Interviewer: The target is a DUF4178 domain-containing protein from Vibrio, possibly a single domain of it: MKIISPIITSNTRKTEFLILKELKLRTYSGWEKAFLVCDTDCKRVECYLASDFNTEFSFKKDSTIVVQEHCLSIKHEDCQKWFHTKSNGMYSFITELWIFIEGGFLSGVLYRSVEDDESYVRDSGDFTASFTKK

The starting nanobody, numbered sequentially along its chain, is: QVQLQESGGGLVQPGGSLRLSCAASGTTVSDSYMGWYRQAPGKERELVASILSERFIYYAESVEGRFTISRDNVKNTLYLQMNSLKPEDTAMYYCRDFFSGSWGQGTQVTVSS

The predicted pose of the binder on its target:
């Protein structure tokens, strides 16, 4: 079945994206609500705090796209596993991405809990400091 | 699992109004990315309106200014207020939760004199 989805445009960069998912982003103040977006080719993934999202994007007028298979529909058995060092929880590494925070981009990691299938993002340095590769 | 149930369709004269409702379970409507689609006989399903937040709302050009999408946290319900209805608005209307990909069963809106 063809699914028609809206296109959003970055207000500052004029690039086009799809909204993929809501998740939690690790910041200095803890876990905050965030949105994942990808370009229309699903090659560049970006993460935005929900509080920044409405000012950074707008719906593109009269523009939609037929959505192909979601680029983040990766099964746990197909992912490299990492353990959270303090809790020993097991997580699947999904992809590297760009985090938009405080007006700039930094490198981050999207990962997903094997236990409850919840998705999270944190910066790459924090990820490698907090997790151990299996 | 996310379940969606539309209601509020019916027969209405041109120029009339209807309010569609989409009751949700398994998700919080105010925290989700949701929308309304419609499908007329022999046509493809088209996006009518979507809402991510009160300041991030999409309308198709054909309905802008006449339709209003909204939601109610207390009732966990998505709405579509349809004013100044035209015969070309006749369709089956569907609610969708974009994050889960779930659809409702639809509610029929018929606009005829």
């Amino acid at each position: 079945m063809k699914i028609i989805s809206p296109i959003i445009t970055s207000n500052t960069r004029k690039t086009e994206f799809l909204i993929l998912k809501e998740l939690k982003l690790r910041t200095y103040s803890g876990w905050e609500k965030a949105f994942l977006v990808c370009d229309t080719d699903c090659k560049r993934v970006e993460c935005y705090l929900a509080s920044d999202f409405n000012t950074e994007f707008s719906f593109k007028k009269d523009s939609t796209i037929v959505v192909q298979e979601h680029c983040l529909s990766i099964k746990h058995e197909d992912c490299q596993k990492w353990f959270h060092t303090k809790s020993n929880g097991m997580y699947s590494f999904i992809t590297e991405l760009w985090i938009f925070i405080e007006g700039g981009f930094l490198s981050g990691v999207l990962y997903r809990s094997v236990e409850d299938d919840e998705s999270y993002v944190r910066d790459s340095g924090d990820f490698t400091a907090s997790f151990t590769k299996k | 699992q996310v379940q969606l149930q539309e209601s509020g369709g019916g027969l209405v004269q041109p120029g009339g109004s209807l309010r569609l409702s989409c009751a949700a379970s398994g998700t919080t409507v105010s925290d989700s990315y949701m929308g309304w689609y419609r499908q007329a006989p022999g046509k493809e399903r088209e996006l009518v309106a979507s809402i991510l937040s009160e300041r991030f709302i999409y309308y198709a050009e054909s309905v802008e200014g006449r339709f209003t999408i909204s939601r109610d946290n207390v009732k966990n319900t998505l709405y579509l207020q349809m004013n100044s209805l035209k015969p070309e608005d006749t369709a089956m209307y569907y609610c969708r939760d974009f994050f889960s990909g779930s659809w409702g069963q639809g509610t029929q809106v018929t606009v005829s004199s």

Designer: All structures and binding outcomes here are computational estimates, and none has been measured.

Interviewer: The first step changes the binder's Phe56 to Trp, Ile57 to Leu and Phe99 to Met. What do the old residues touch?

Designer: Phe56, in CDR2, lies against the target's Ile8, Phe53, Asn54 and Phe57 through Phe59, while Ile57 grazes Phe59. Phe99, in CDR3, covers target Ile19 through Glu22 and Phe35. The variant is inferior by the score, so the start remains our reference, the design to beat. No reliable pose emerges, and with two broad contacts altered together, either could be responsible.

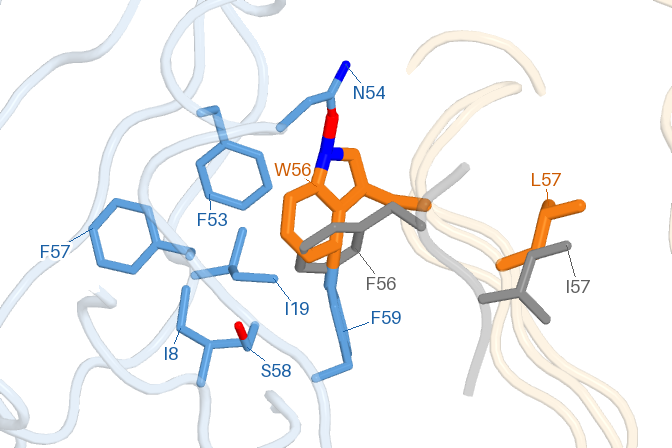
Phe56 to Trp and Ile57 to Leu near target Phe53, Phe57 and Phe59, with old side chains gray, new ones orange and target residues blue. In every panel, a dashed line is a polar contact in that particular model; some don't hold up in repeat predictions, and the text doesn't count them.

Interviewer: What about Tyr33 to Arg with Phe98 to Leu?

Designer: Tyr33, in CDR1, rests on the target's Pro6, Ile19 and Phe59, and Phe98, in CDR3, shares Pro6. Predicted binding is weaker, and the model cannot place the binder with confidence. A charge may suit that nonpolar patch poorly, though losing the ring at 98 could also matter.

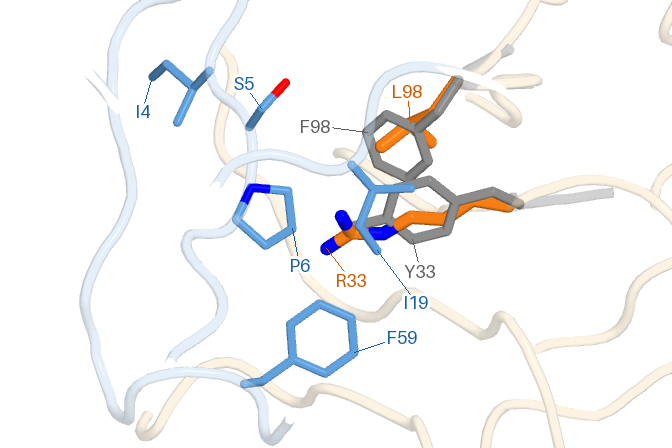
Tyr33 to Arg and Phe98 to Leu, overlaid on the earlier pose, near target Pro6, Ile19 and Phe59.

Interviewer: Next come Ser53 to Thr and Arg96 to Thr.

Designer: Ser53, in CDR2, just reaches target Asn54, and Arg96, in CDR3, leans on target Ile3. This pair comes out ahead in the prediction and becomes the reference. Thr53 now meets target Phe35, while Thr96 has no lasting contact. Elsewhere, the binder's Tyr58 gains hydrogen bonds to target Asp62, and its Leu47 reaches target Thr64. Threonine's extra methyl at 53 may help, but neither swap is tested alone.

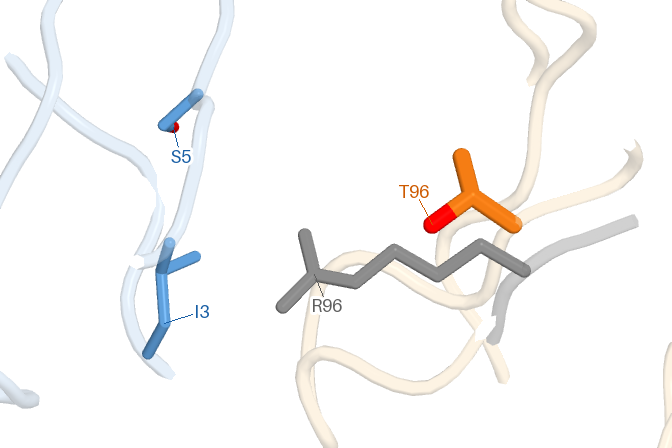
Arg96 to Thr beside target Ile3 and Ser5.

Interviewer: How does Tyr33 to Thr fare by itself?

Designer: It removes the ring lying on target Pro6, Ile19 and Phe59. The design is predicted to bind much more weakly, with no dependable pose. Threonine is probably too short to span those nonpolar side chains. Together with the arginine variant, this suggests the patch prefers a broad, uncharged surface.

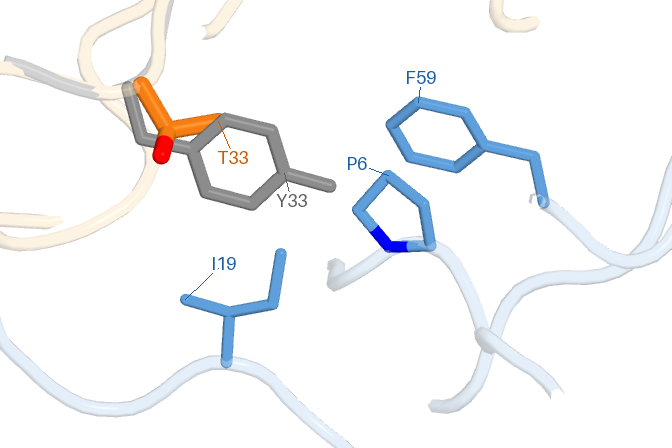
Tyr33 to Thr, overlaid on the earlier pose, near target Pro6, Ile19 and Phe59.

Interviewer: And Phe98 to Lys?

Designer: Phe98 sits against target Pro6. With lysine, the binder is far less likely to bind, by the model, and its position becomes uncertain. Proline rings pack well against aromatic faces, and a flexible, charged chain is presumably a poor substitute.

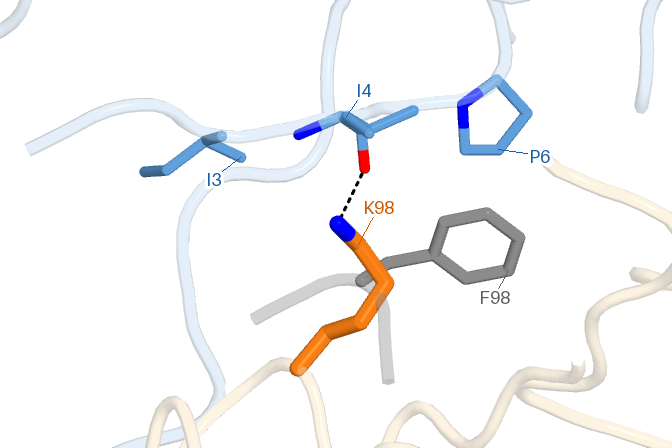
Phe98 to Lys beside target Ile3, Ile4 and Pro6.

Interviewer: The following step takes its neighbor, Phe99 to Asp.

Designer: In this reference, Phe99 lies along the target strand from Ile19 to Glu22. The swap falls far behind in the prediction, without a trustworthy pose. Aspartate likely gives up the nonpolar packing, and it would bring a negative charge near Glu22.

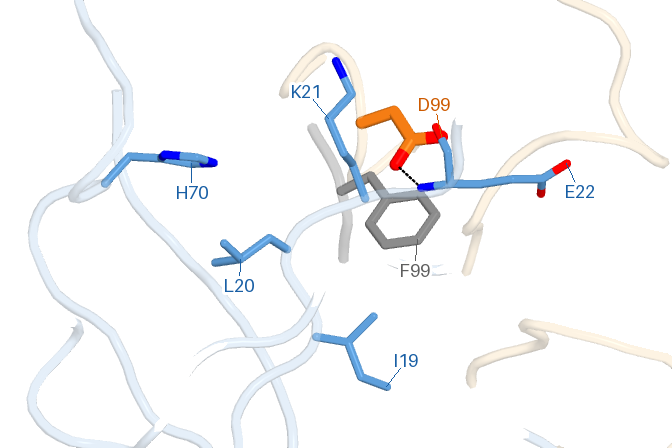
Phe99 to Asp near target Ile19, Leu20, Lys21 and Glu22.

Interviewer: What happens with Thr96 to Arg, Phe99 to Trp and Gly101 to Leu, all in CDR3?

Designer: Thr96 has no stable partner, Phe99 covers that same strand, and Gly101 brushes target Ile3. The result is inferior by the score, so the reference stays. Arg96 returns to Ile3, and Leu101 finds no consistent contact. Trp99 touches target Ile19, Lys21, Glu22 and Phe35 but misses Leu20, while the binder's Tyr33 loses target Pro6. The larger ring may fit less well, although this step cannot single it out.

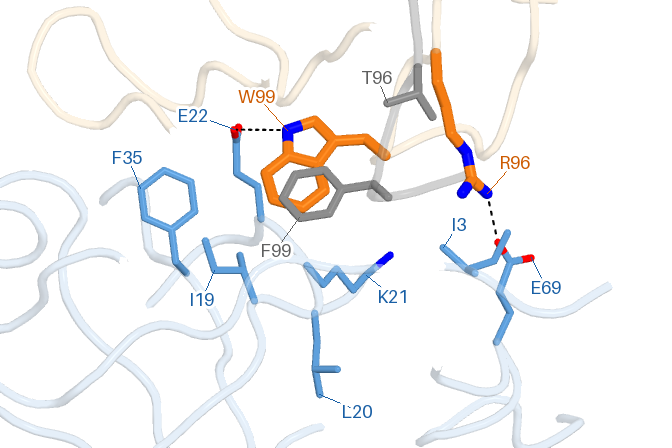
Phe99 to Trp and Thr96 to Arg near target Ile3, Ile19, Lys21, Glu22 and Phe35.

Interviewer: Now Tyr58 to Ser and Phe98 to Pro.

Designer: Tyr58, in CDR2, contacts target Phe59 and Lys61 and hydrogen-bonds to Asp62, while Phe98 covers Pro6. Predicted binding is much weaker, and no convincing complex forms. Two aromatic contacts go at once, and proline may also distort the CDR3 backbone.

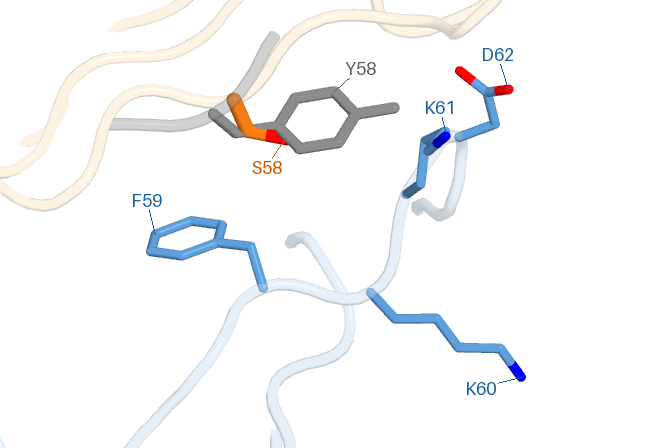
Tyr58 to Ser beside target Phe59, Lys60, Lys61 and Asp62.

Interviewer: What do Thr53 to Asn, Thr96 to Arg and Gly101 to Leu give?

Designer: Beforehand, Thr53 rests on target Phe35, Thr96 lacks a regular partner, and Gly101 skims target Ile3. This combination is superior by the score, and all three swaps pass into the new reference. Arg96 lies on Ile3 and forms a salt bridge with target Glu69, Leu101 meets target Leu72, and Asn53 lightly touches target Asn54. The binder's Arg55 also gains a hydrogen bond to the Asn54 backbone. The charge pair and leucine packing plausibly help. However, the same two CDR3 swaps make neither of those new contacts alongside Thr53 and Trp99, so their value seems to depend on context.

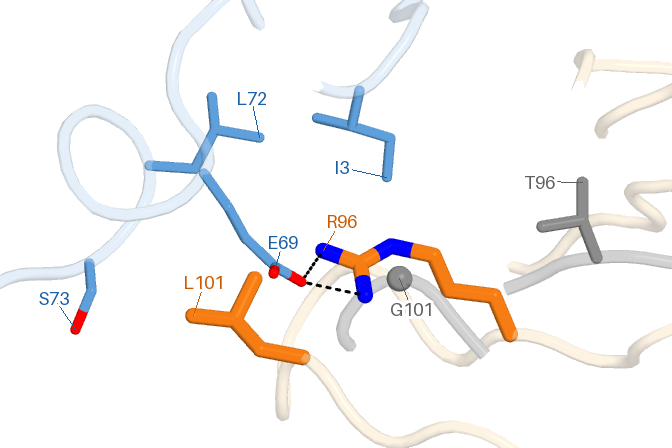
Thr96 to Arg and Gly101 to Leu near target Ile3, Glu69 and Leu72.

Interviewer: Phe99 to Tyr adds just a hydroxyl. What does that do?

Designer: The phenylalanine covers target Ile19 through Glu22 and Phe35. Tyrosine comes out far behind in the prediction, leaving the pose unresolved. Perhaps the ring's tip has no room or hydrogen-bond partner for a hydroxyl, but there are no reliable contacts to confirm that.

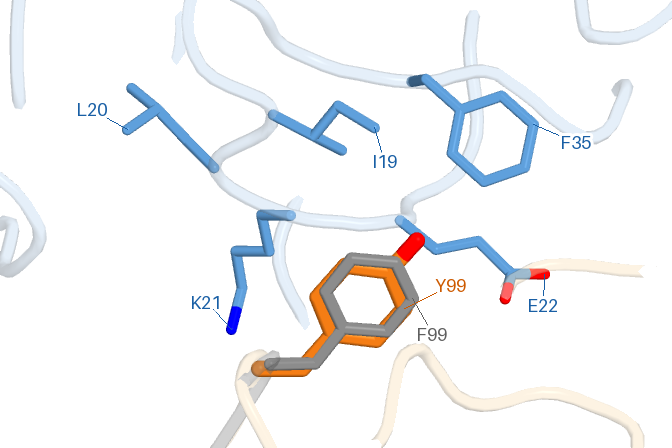
Phe99 to Tyr, overlaid on the earlier pose, near target Ile19 through Glu22 and Phe35.

Interviewer: Then Tyr59 to Phe with Phe99 to Trp?

Designer: The binder's Tyr59, in CDR2, only grazes target Asp62, and Phe99 occupies its usual patch. By the model, this variant is less likely to bind. Both replacements touch the same target residues as before, so the contacts don't explain the drop. Tryptophan is the suspect because it also appears in an earlier unfavorable combination.

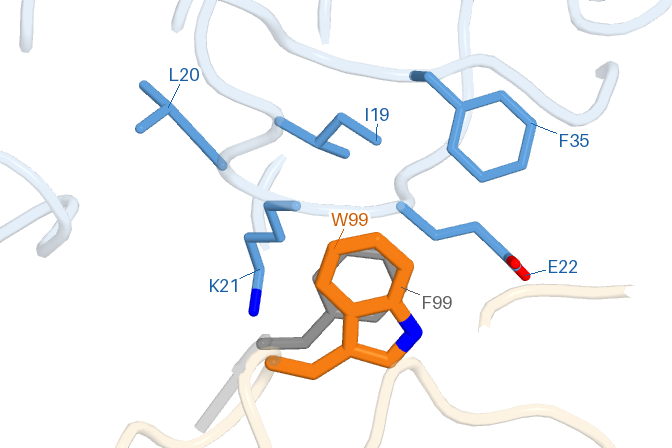
Phe99 to Trp near target Ile19 through Glu22 and Phe35.

Interviewer: How about Leu52 to Val, Phe99 to Val and Leu101 to Ile?

Designer: Leu52, in CDR2, rests on target Phe35 and Phe53. Phe99 also reaches Phe35 from the neighboring strand, and Leu101 meets target Leu72. The variant is far inferior by the score and has no credible pose. All three replacements remain hydrophobic but branch close to the backbone, and both valines are shorter, so reach and shape probably matter.

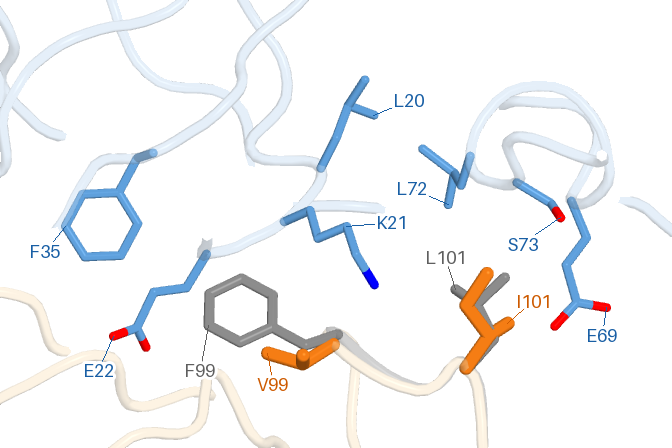
Phe99 to Val and Leu101 to Ile, overlaid on the earlier pose, near target Lys21, Phe35 and Leu72.

Interviewer: The next step brings Asp31 to Tyr, Arg55 to Trp and Phe98 to Tyr.

Designer: Asp31, in CDR1, sits at the fringe by target Glu22. Arg55, in CDR2, hydrogen-bonds to the backbone of target Asn54, and Phe98 covers Pro6. The design is predicted to bind far more weakly, and its placement is unreliable. Losing arginine's hydrogen bond or crowding the interface could explain it, but the swaps cannot be separated.

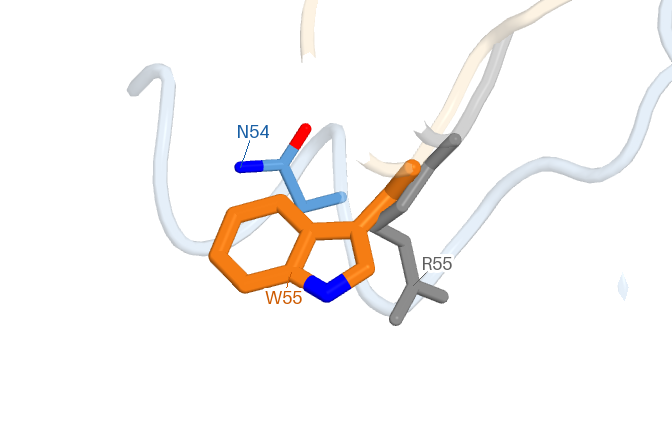
Arg55 to Trp beside target Asn54.

Interviewer: And Tyr58 to Arg with Leu101 to Phe?

Designer: Tyr58 here lies against target Asp62 and Thr64, and Leu101 against Leu72. Predicted binding is much weaker, with no settled pose. Arginine could in principle pair with Asp62, but it may not replace the ring's packing. Phenylalanine might also be too bulky at 101.

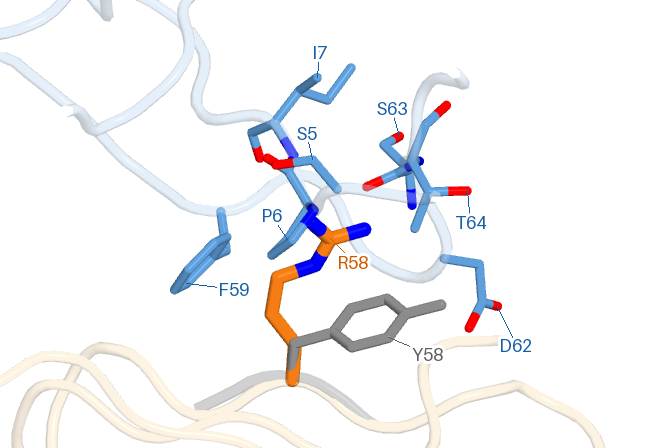
Tyr58 to Arg, overlaid on the earlier pose, near target Phe59, Asp62 and Thr64.

Interviewer: What about Phe56 to Met alone?

Designer: Phe56 contacts target Ile8, Phe53 and Phe57 through Phe59. With methionine the design is predicted to bind more tightly, and it becomes the reference. Met56 keeps those partners except Ile8, and the binder's Tyr33 regains target Phe59. A flexible, sulfur-containing chain may settle among the target's aromatic rings more easily than another rigid ring. Here the gain belongs to a single swap.

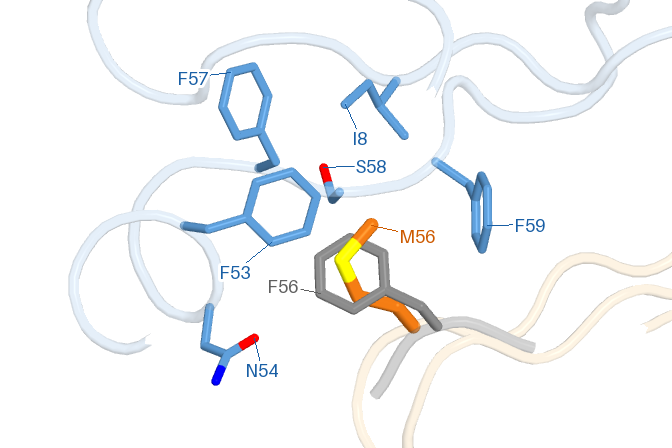
Phe56 to Met among target Ile8, Phe53, Phe57, Ser58 and Phe59.

Interviewer: Now Asp31 to Glu, Tyr58 to Trp and Phe98 to Met.

Designer: Asp31 brushes target Glu22, Tyr58 rests on Phe59 and Thr64, and Phe98 on Pro6. The prediction is about level, so the reference is unchanged. All three replacements keep those contacts, and Trp58 adds a hydrogen bond to the backbone of target Lys60. In the binder's framework, Glu64 loses its salt bridge to target Lys61 and Tyr37 loses target Ile3. Gains and losses may cancel. Methionine's showing suggests that position 98 needs nonpolar bulk more than a ring.

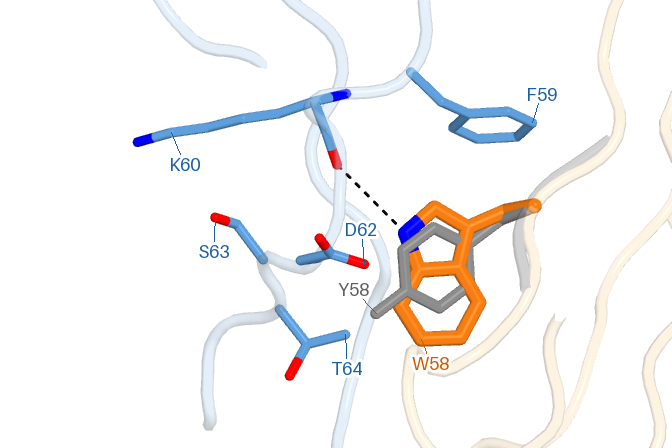
Tyr58 to Trp near target Phe59, Lys60 and Thr64.

Interviewer: What follows from Asp31 to Ser with Phe99 to Trp?

Designer: Asp31 is still just touching target Glu22, and Phe99 spans Ile19 through Glu22 and Phe35. The pair comes out behind in the prediction. Ser31 settles against Glu22, while Trp99 leaves Ile19, Glu22 and Phe35 for target Leu36, Ser73 and Ile74, keeping Leu20 and Lys21. Its backbone hydrogen-bonds to Ser73, but the binder's Asn53 and Arg55 both lose hydrogen bonds to target Asn54. The bigger ring may shift the binder at CDR2's expense.

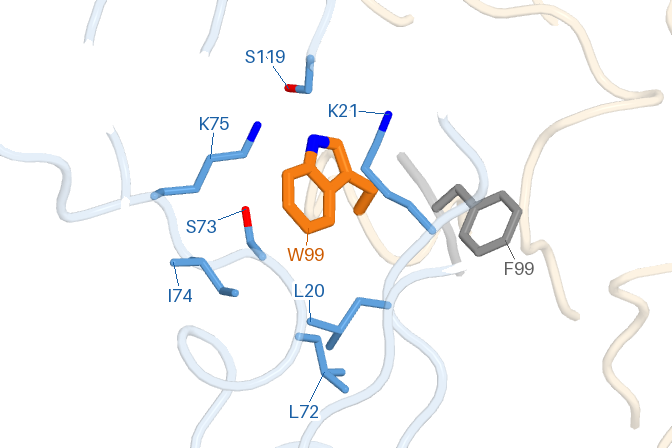
Phe99 to Trp near target Leu20, Lys21, Ser73 and Ile74.

Interviewer: And Ser50 to Phe, Leu52 to Gly and Tyr58 to Phe, within CDR2?

Designer: Ser50 skims target Pro6 and Phe59, Leu52 lies on Phe35 and Phe53, and Tyr58 on Phe59 and Thr64. This variant is much less likely to bind, by the model, which finds no secure pose. Glycine removes leucine's packing, and a ring at 50 may crowd the interface, so we cannot judge Tyr58's hydroxyl separately.

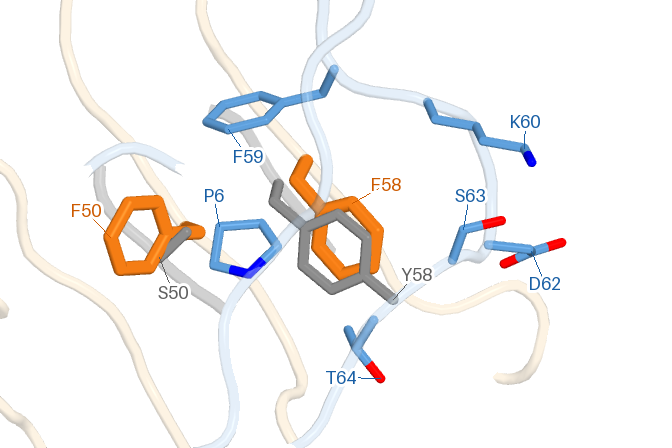
Tyr58 to Phe and Ser50 to Phe near target Pro6, Phe59 and Thr64.

Interviewer: Which design is best overall?

Designer: The reference carrying Met56. It differs from the start by Ser53 to Asn, Phe56 to Met and Gly101 to Leu, with Arg96 restored. It is far superior by the score, though its predicted interface is only moderately confident. Its sequence is: QVQLQESGGGLVQPGGSLRLSCAASGTTVSDSYMGWYRQAPGKERELVASILNERMIYYAESVEGRFTISRDNVKNTLYLQMNSLKPEDTAMYYCRDFFSLSWGQGTQVTVSS

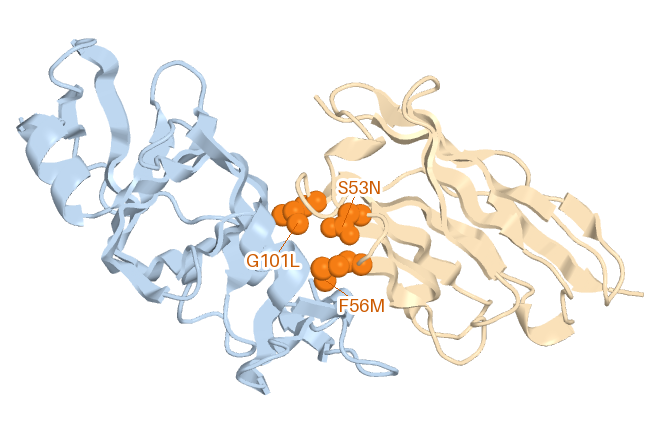
The final complex, with the target pale blue, the binder pale orange and side chains that differ from the start as orange spheres.

Interviewer: So what does this target want from a binder?

Designer: The predictions favor well-fitted nonpolar packing. Keep Phe99 over target Ile19 through Glu22 and Phe35, since every variant replacing it falls behind. Keep Tyr33 against Ile19 and Phe59, and Leu52 against Phe35 and Phe53. Methionine is favored over phenylalanine at 56. Position 98 seems to need phenylalanine or perhaps methionine over Pro6, and position 58 a large aromatic, tyrosine or perhaps tryptophan, by Phe59 and Thr64.

Polar contacts support that packing in the model: Asn53 and Arg55 with target Asn54, Arg96 with Glu69, and the framework's Tyr37 and Glu64 with the Ile4 backbone and Lys61, respectively. Leu101 is less certain, as it arrives with other swaps and its Leu72 contact does not persist in the final model. The predictions argue against charges at 33, 98 and 99, against short side chains at the main packing positions, and against enlarging Phe99, even by a hydroxyl.